Changes to an antibody Fv against a DUF4911 domain-containing protein

The target was a DUF4911 domain-containing protein from a Clostridiales bacterium: MRSLEVLRRRTQLGDTDCTLVYFITVDDIADAATELRFESYGVGITICERDETAVVRCVTQSSLSVFELVRKLHDHTVTPVTVADVVYDWLACCEAAS

The starting Fv, numbered sequentially along each chain: VH: QVQLQESGPGLVAPSQSLSITCTVSGFSLTDYAVNWVRQPPGKGLEWLGMIYLAGVTEYNSALKSRLSISKDNSKSQVFLKMNSLHTDDTARYYCARSEDDTIDYWGQGTTLTVSS VL: DIVLTQSPASLSASVGETVTITCRASGNVRKWLAWYQQKQGKSPQLLVYSASKLADGVPSRFSGSGSGTQYSLKINSLQPEDFGSYYCQHDYDPPFTFGGGTKLEIK

Co-folded model of the target and the binder:
Amino acid sequence: MRSLEVLRRRTQLGDTDCTLVYFITVDDIADAATELRFESYGVGITICERDETAVVRCVTQSSLSVFELVRKLHDHTVTPVTVADVVYDWLACCEAAS
Amino acid sequence: QVQLQESGPGLVAPSQSLSITCTVSGFSLTDYAVNWVRQPPGKGLEWLGMIYLAGVTEYNSALKSRLSISKDNSKSQVFLKMNSLHTDDTARYYCARSEDDTIDYWGQGTTLTVSS
Amino acid sequence: DIVLTQSPASLSASVGETVTITCRASGNVRKWLAWYQQKQGKSPQLLVYSASKLADGVPSRFSGSGSGTQYSLKINSLQPEDFGSYYCQHDYDPPFTFGGGTKLEIK
Repeated sequence: MRSLEVLRRRTQLGDTDCTLVYFITVDDIADAATELRFESYGVGITICERDETAVVRCVTQSSLSVFELVRKLHDHTVTPVTVADVVYDWLACCEAAS
Repeated sequence: QVQLQESGPGLVAPSQSLSITCTVSGFSLTDYAVNWVRQPPGKGLEWLGMIYLAGVTEYNSALKSRLSISKDNSKSQVFLKMNSLHTDDTARYYCARSEDDTIDYWGQGTTLTVSS
Repeated sequence: DIVLTQSPASLSASVGETVTITCRASGNVRKWLAWYQQKQGKSPQLLVYSASKLADGVPSRFSGSGSGTQYSLKINSLQPEDFGSYYCQHDYDPPFTFGGGTKLEIK
């Protein structure tokens, strides 16, 4: 698993000033049945000042979709505690609509 | 160890486009963001924009319509393009590495003169 | 966009004096502020980050302070190599704007 920072946001959580780092994860997947290899993308969020990280791995195989998702997480100031719920809602709504 | 070096055309006519290349060494463009900053002769520093690790860009609000920043990670190069040059764009142009949005290493800069 | 206003614009001082340069932000930058030194004909160099943390190799006669919208760079016991220009920059939210600069001349 590899990760790559995409976006940052400075914000205040409670009375604490925080830096949120929004990143993607990349997993190399091998399908034994077809012998195909591909990348699967996930998302993650770190609160730097708390060393607090949450990751949702292997969300999509589309690099375009994962970047759009990270942008939405950033724009809505999603936090590590809630990222899994937000990603699952996104999968139920946006992936099905395509 | 950490080095950034700018390379540009030196002299360009008004209304033309600028293209400057920043070649980096001693670090990977997948680990650090790169900023562009300019300084007109005898004047202060002006932040132009930056490119993050994954390729997302941010730009100076006043110049955004004329700027484009891109990179090639495999060549260790960052590119600045600026369209519709005026004589006011005459300046020394720097590329600079940042970590956690703070610039920690600067190139030596390259001078651009916009003149007919 | 956050605007940084530096004062004074220029300053003359003697070796051994203590000087203070200020940077006022148009909005709260929450200590995400850096200071740079630019000697004549050279590239800028980082002095202070996060308002008060010294960059590696910077002499302890430099110190940064401040919070909210008001920040300062102090140079104790001014040395001949300290003359040049000083800039603040915030790194709170893009665009990461610079202050207008302060030129420090040795009297």

All structures and effects on binding described here were computed by a prediction model, not measured in the laboratory.

Predicted affinity after heavy-chain V56Y stood below that of the running best, then the starting design. In CDR-H2, valine had rested against target L7. Tyrosine kept that contact, reached target F67 and R71, and hydrogen-bonded to the arginine. These added contacts did not explain the decline, and valine stayed.

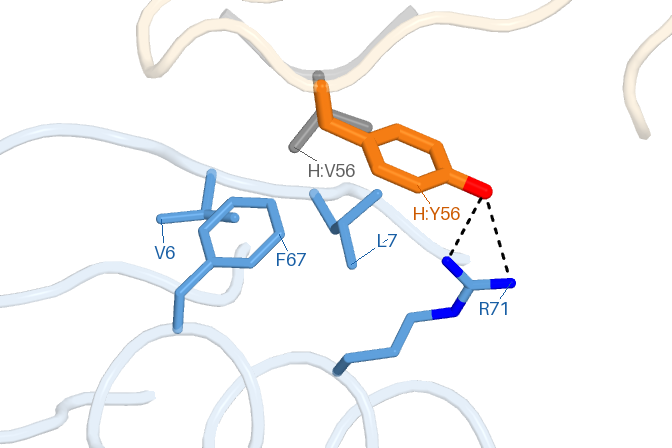
Heavy-chain V56Y beside target V6, L7, F67 and R71, with the old side chain gray, the new one orange and target residues blue. The close-ups each come from a single predicted structure, whose polar contacts are dashed; a bond that most other predictions lack is treated as absent in the text.

With heavy-chain D101W, modelled binding improved. This CDR-H3 position traded a salt bridge to target R10 for packing along target R8, R9 and R10, while heavy-chain D100 stopped packing against R8. An indole can lie against both the aliphatic stems and the charged ends of arginines, which probably outweighed the lost ion pair. The variant became the running best.

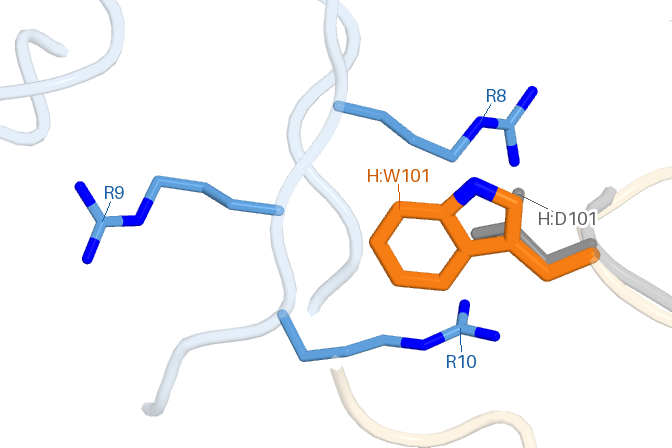
Heavy-chain D101W with target R8, R9 and R10.

The light-chain Y92D variant was predicted to perform far worse than the running best. The CDR-L3 tyrosine had lain against target R10, and with aspartate the Fv could not be placed reliably. A complementary charge was apparently no substitute for the ring in this background, and the change was dropped.

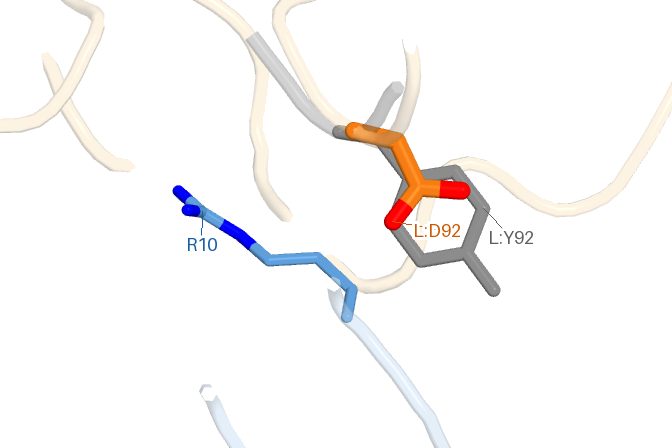
Light-chain Y92D with target R10.

Computed affinity after heavy-chain L53N+A54Y fell far below that of the running best. In CDR-H2, L53 had only grazed target L4 and E5, whereas A54 had nestled against target L4, V6 and F67 and made a backbone-to-backbone hydrogen bond with E5. No dependable binding mode emerged. Tyrosine may have crowded that close backbone approach, but neither change was tested alone, and neither was kept.

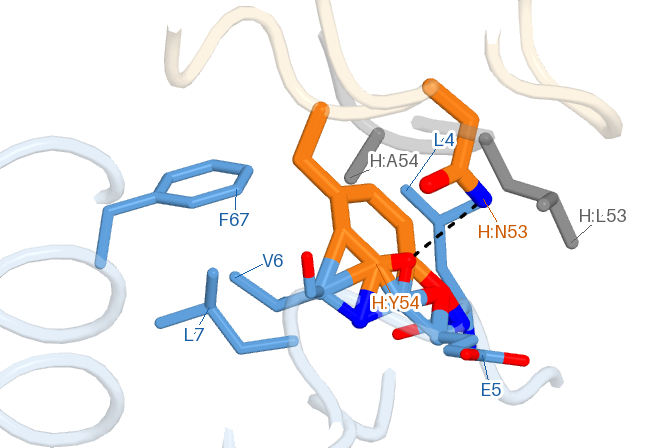
Heavy-chain L53N+A54Y with target L4, E5, V6, L7 and F67.

With heavy-chain W101E, predicted binding worsened greatly. Where tryptophan had covered target R8, R9 and R10, glutamate packed against R8 alone. Both acids tried here had now fared worse than tryptophan, suggesting that broad coverage of the arginines mattered more than opposite charge. Tryptophan stayed.

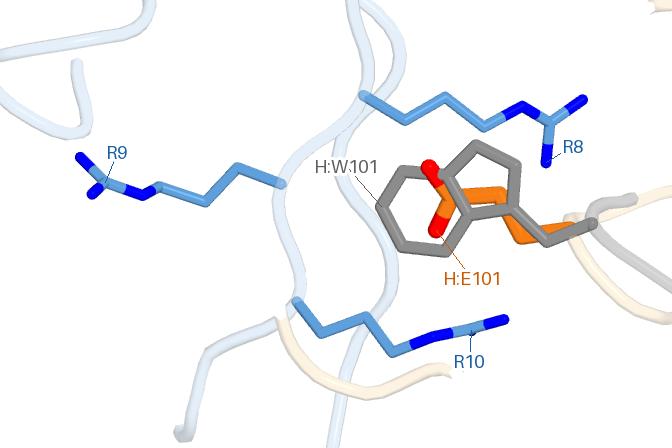
Heavy-chain W101E with target R8, R9 and R10.

The heavy-chain L53P + light-chain Y92D variant was predicted to outperform the running best, and replaced it. Proline settled against target L4 and E5, which leucine had only brushed. Heavy-chain T30 also gained contact with target L4, and heavy-chain Y52 with target E5 and V6. Meanwhile, light-chain D92 kept little of tyrosine's contact with target R10, and light-chain R30 lost its salt bridge to target D17. Since Y92D alone had been very unfavorable, proline was the likely source of the gain, perhaps by holding CDR-H2 in a shape that suited the target strand.

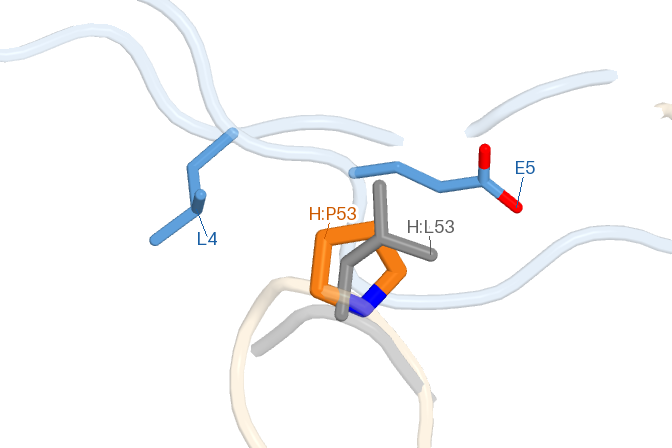
Heavy-chain L53P with target L4 and E5.

Expected affinity after heavy-chain P53I stood far below that of the running best. Proline's fit against target L4 and E5 gave way to an uncertain placement of the Fv. Isoleucine is hydrophobic but lacks the ring that restrains the backbone, so loop shape may have been what counted. Proline was retained.

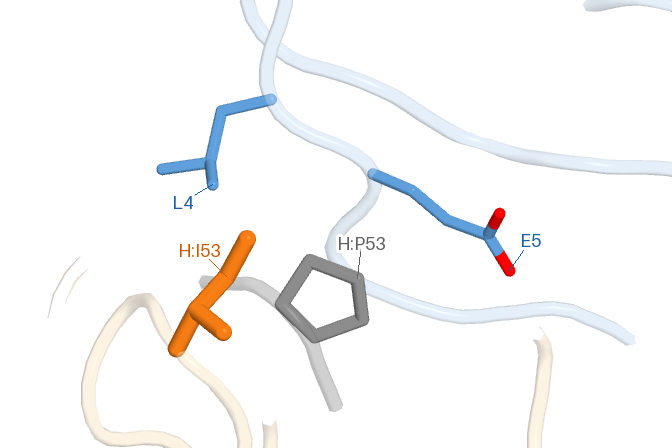
Heavy-chain P53I with target L4 and E5.

With heavy-chain T30S + light-chain R30E, modelled binding worsened. In CDR-H1, serine lacked threonine's methyl group and scarcely reached target L4. In CDR-L1, arginine had packed against target R10 and D17, whereas glutamate put a negative charge near D17. Either lost packing or repulsion could have contributed, and both changes were discarded.

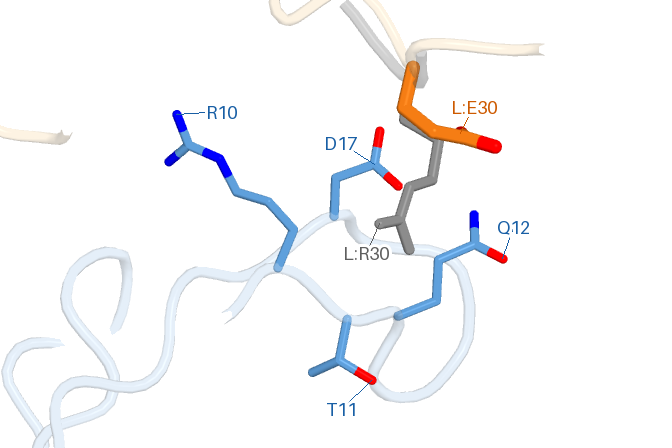
Light-chain R30E with target R10, T11, Q12 and D17.

The heavy-chain P53I+W101F variant performed worse than the running best in the prediction and was set aside. Isoleucine only skimmed target L4 and E5, and the heavy-chain T30 and Y52 contacts that had arrived with proline disappeared. Phenylalanine held target R8 and R10 but lost R9, while heavy-chain D100 gained a salt bridge to R10. The setback was milder than with P53I alone, so phenylalanine seemed to compensate partly in this background.

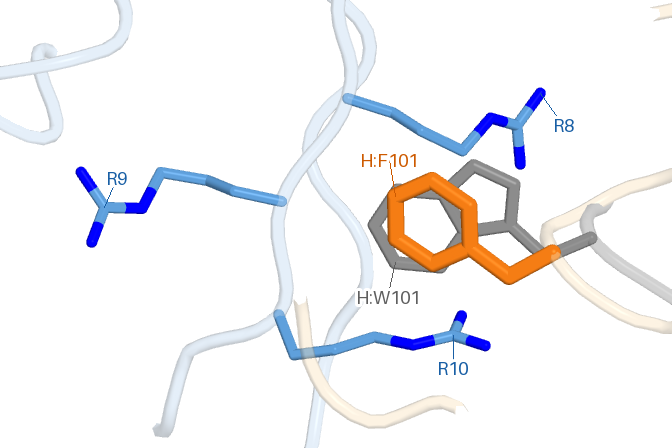
Heavy-chain W101F with target R8, R9 and R10.

Predicted affinity after heavy-chain Y52F+V56H lay far below that of the running best. Y52 had stretched along target E5, V6 and L7, and V56 had touched target L7 and F67. The variant, which removed a hydroxyl and brought a polar ring to a hydrophobic patch, gave no trustworthy complex. The two effects could not be separated, and neither change was kept.

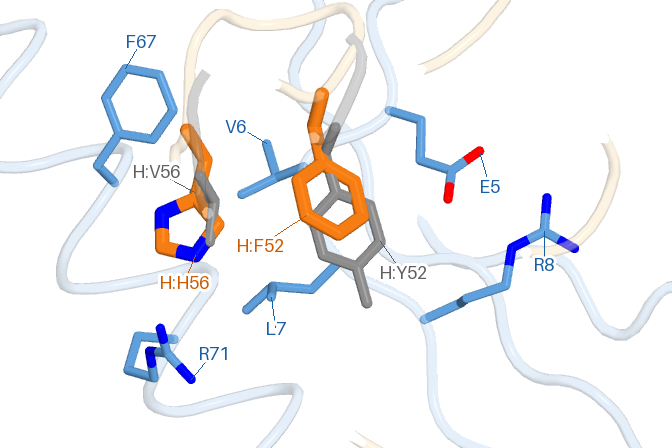
Heavy-chain Y52F+V56H with target E5, V6, L7, R8, F67 and R71.

With heavy-chain Y52V + light-chain D91E, computed binding worsened sharply, and the pair was dropped. Valine removed the ring lying along target E5 to L7, while glutamate lengthened a CDR-L3 residue that had held target R10 through a salt bridge and a backbone hydrogen bond. Either could have spoiled the fit, but the complex was too uncertain to show how.

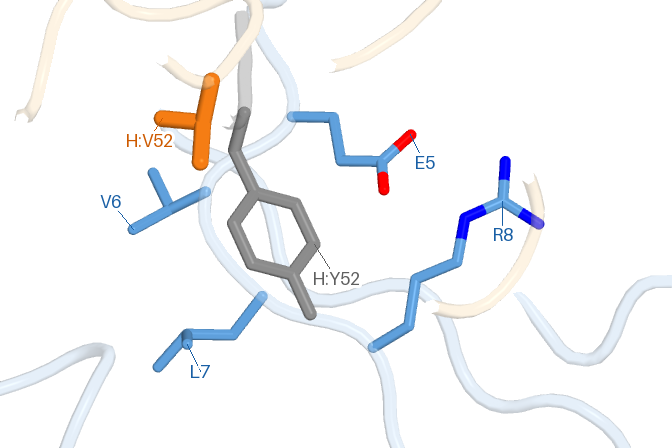
Heavy-chain Y52V with target E5, V6, L7 and R8.

The light-chain R30L variant was predicted to do worse than the running best. Arginine had leaned on target R10 and D17; leucine hardly met D17, and light-chain D93 also lost its packing against R10. A long, positive side chain seemed better suited beside the target aspartate, and arginine stayed.

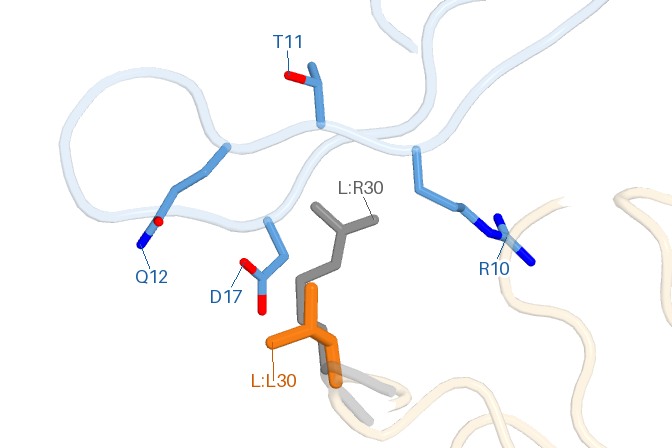
Light-chain R30L with target R10, T11, Q12 and D17.

Modelled affinity after heavy-chain Y52S+W101Y fell far below that of the running best. Both side chains shrank, one having covered target E5 to L7 and the other target R8 to R10. Lost packing was a plausible cause, though no clear binding mode remained to support that reading. Neither change was carried forward.

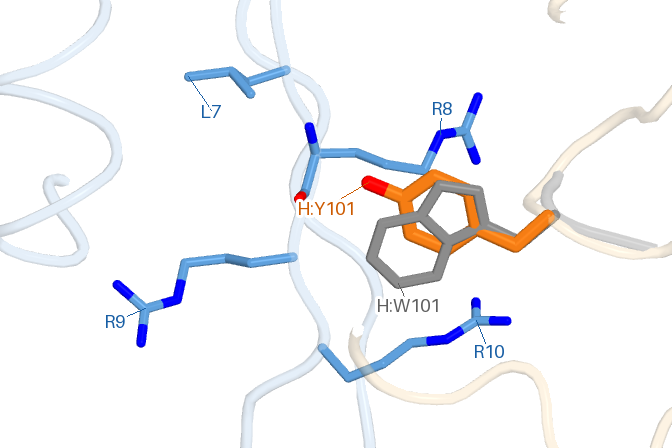
Heavy-chain W101Y, laid onto the earlier design's pose, with target L7, R8, R9 and R10.

With heavy-chain P53R + light-chain D92F, expected binding worsened greatly. Proline had sat against target L4 and E5, while aspartate had only grazed target R10. The variant could not be positioned with confidence and was discarded. Losing proline fitted the earlier setbacks at that position, although phenylalanine's share was unknown.

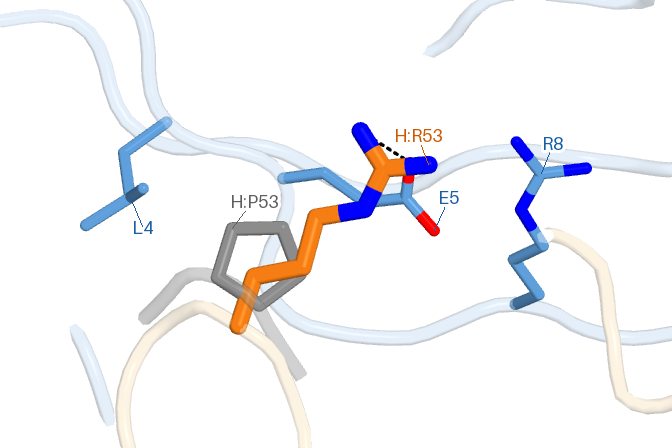
Heavy-chain P53R with target L4, E5 and R8.

The heavy-chain Y52K+D100E variant was computed to perform far worse than the running best. A flexible cation replaced the ring along target E5 to L7, and the acid that had packed against and salt-bridged target R8 grew by a methylene. With no reliable structure, the loss could not be traced to either change, and both were left behind.

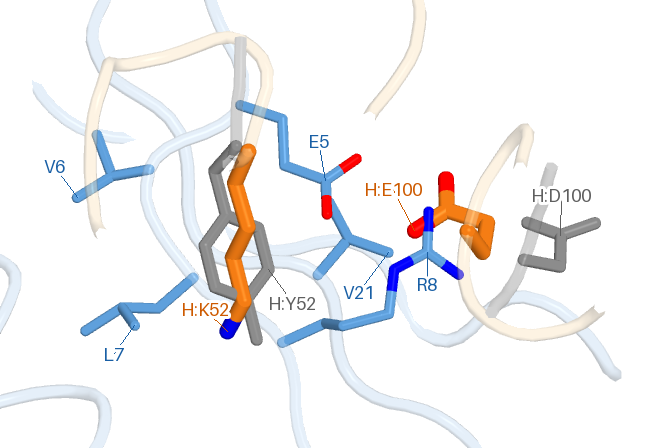
Heavy-chain Y52K+D100E, laid onto the earlier design's pose, with target E5, V6, L7, R8 and V21.

Predicted affinity after heavy-chain I103L + light-chain D93E stood above that of the running best, and both changes were kept. Heavy-chain position 103, in CDR-H3, had no persistent target contact before or after. Light-chain D93 had packed against target R9 and R10 and hydrogen-bonded to the R10 backbone, whereas glutamate made no lasting contact. Heavy-chain D100 gained a salt bridge to target R10 and lost packing against R8. The changed residues' own contacts did not explain the improvement, which may have been indirect.

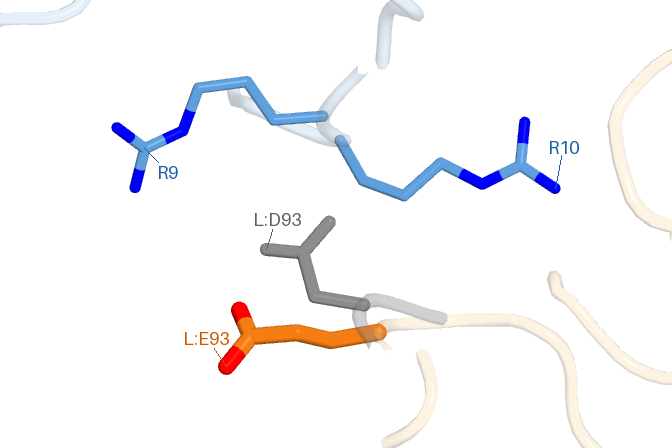
Light-chain D93E with target R9 and R10.

That variant was the overall best, carrying heavy-chain L53P+D101W+I103L and light-chain Y92D+D93E. It had a confidently modelled interface and was predicted to bind far better than the start.

Its sequence: VH: QVQLQESGPGLVAPSQSLSITCTVSGFSLTDYAVNWVRQPPGKGLEWLGMIYPAGVTEYNSALKSRLSISKDNSKSQVFLKMNSLHTDDTARYYCARSEDWTLDYWGQGTTLTVSS VL: DIVLTQSPASLSASVGETVTITCRASGNVRKWLAWYQQKQGKSPQLLVYSASKLADGVPSRFSGSGSGTQYSLKINSLQPEDFGSYYCQHDDEPPFTFGGGTKLEIK

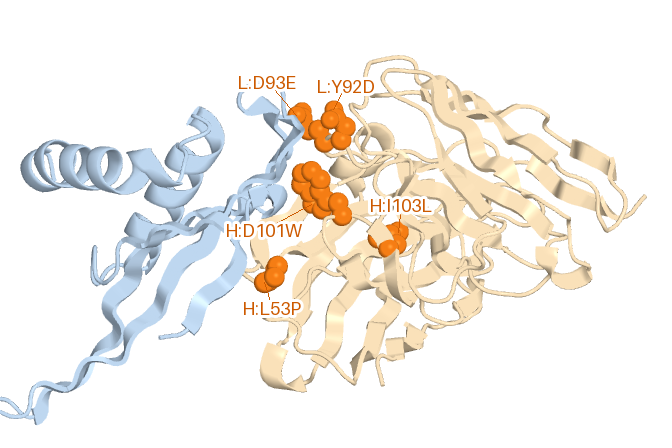
The whole final complex, with the target pale blue, the binder pale orange and side chains that differ from the start as orange spheres.

Taken together, the predictions favored a binder that followed the target strand from L4 to R10. Along target L4 to L7 and nearby F67, they favored close packing by the heavy chain: threonine at 30, tyrosine at 52, a rigid proline at 53, a small alanine at 54 pairing with the target E5 backbone, and a compact valine at 56. Around target R8 and R10, they favored short acids at heavy-chain 100 and light-chain 91 for salt bridges, together with a broad aromatic at heavy-chain 101. Light-chain W32, never varied, lay against target R10 and D17, and arginine was preferred at light-chain 30 beside D17.

The predictions argued against an acid at heavy-chain 101, tyrosine at heavy-chain 56, leucine at light-chain 30 and giving up the proline. Replacing heavy-chain T30, Y52, A54 or D100, lengthening light-chain D91, or putting an acid beside target D17 was also disfavored, though only in paired changes, so the case for each is less certain.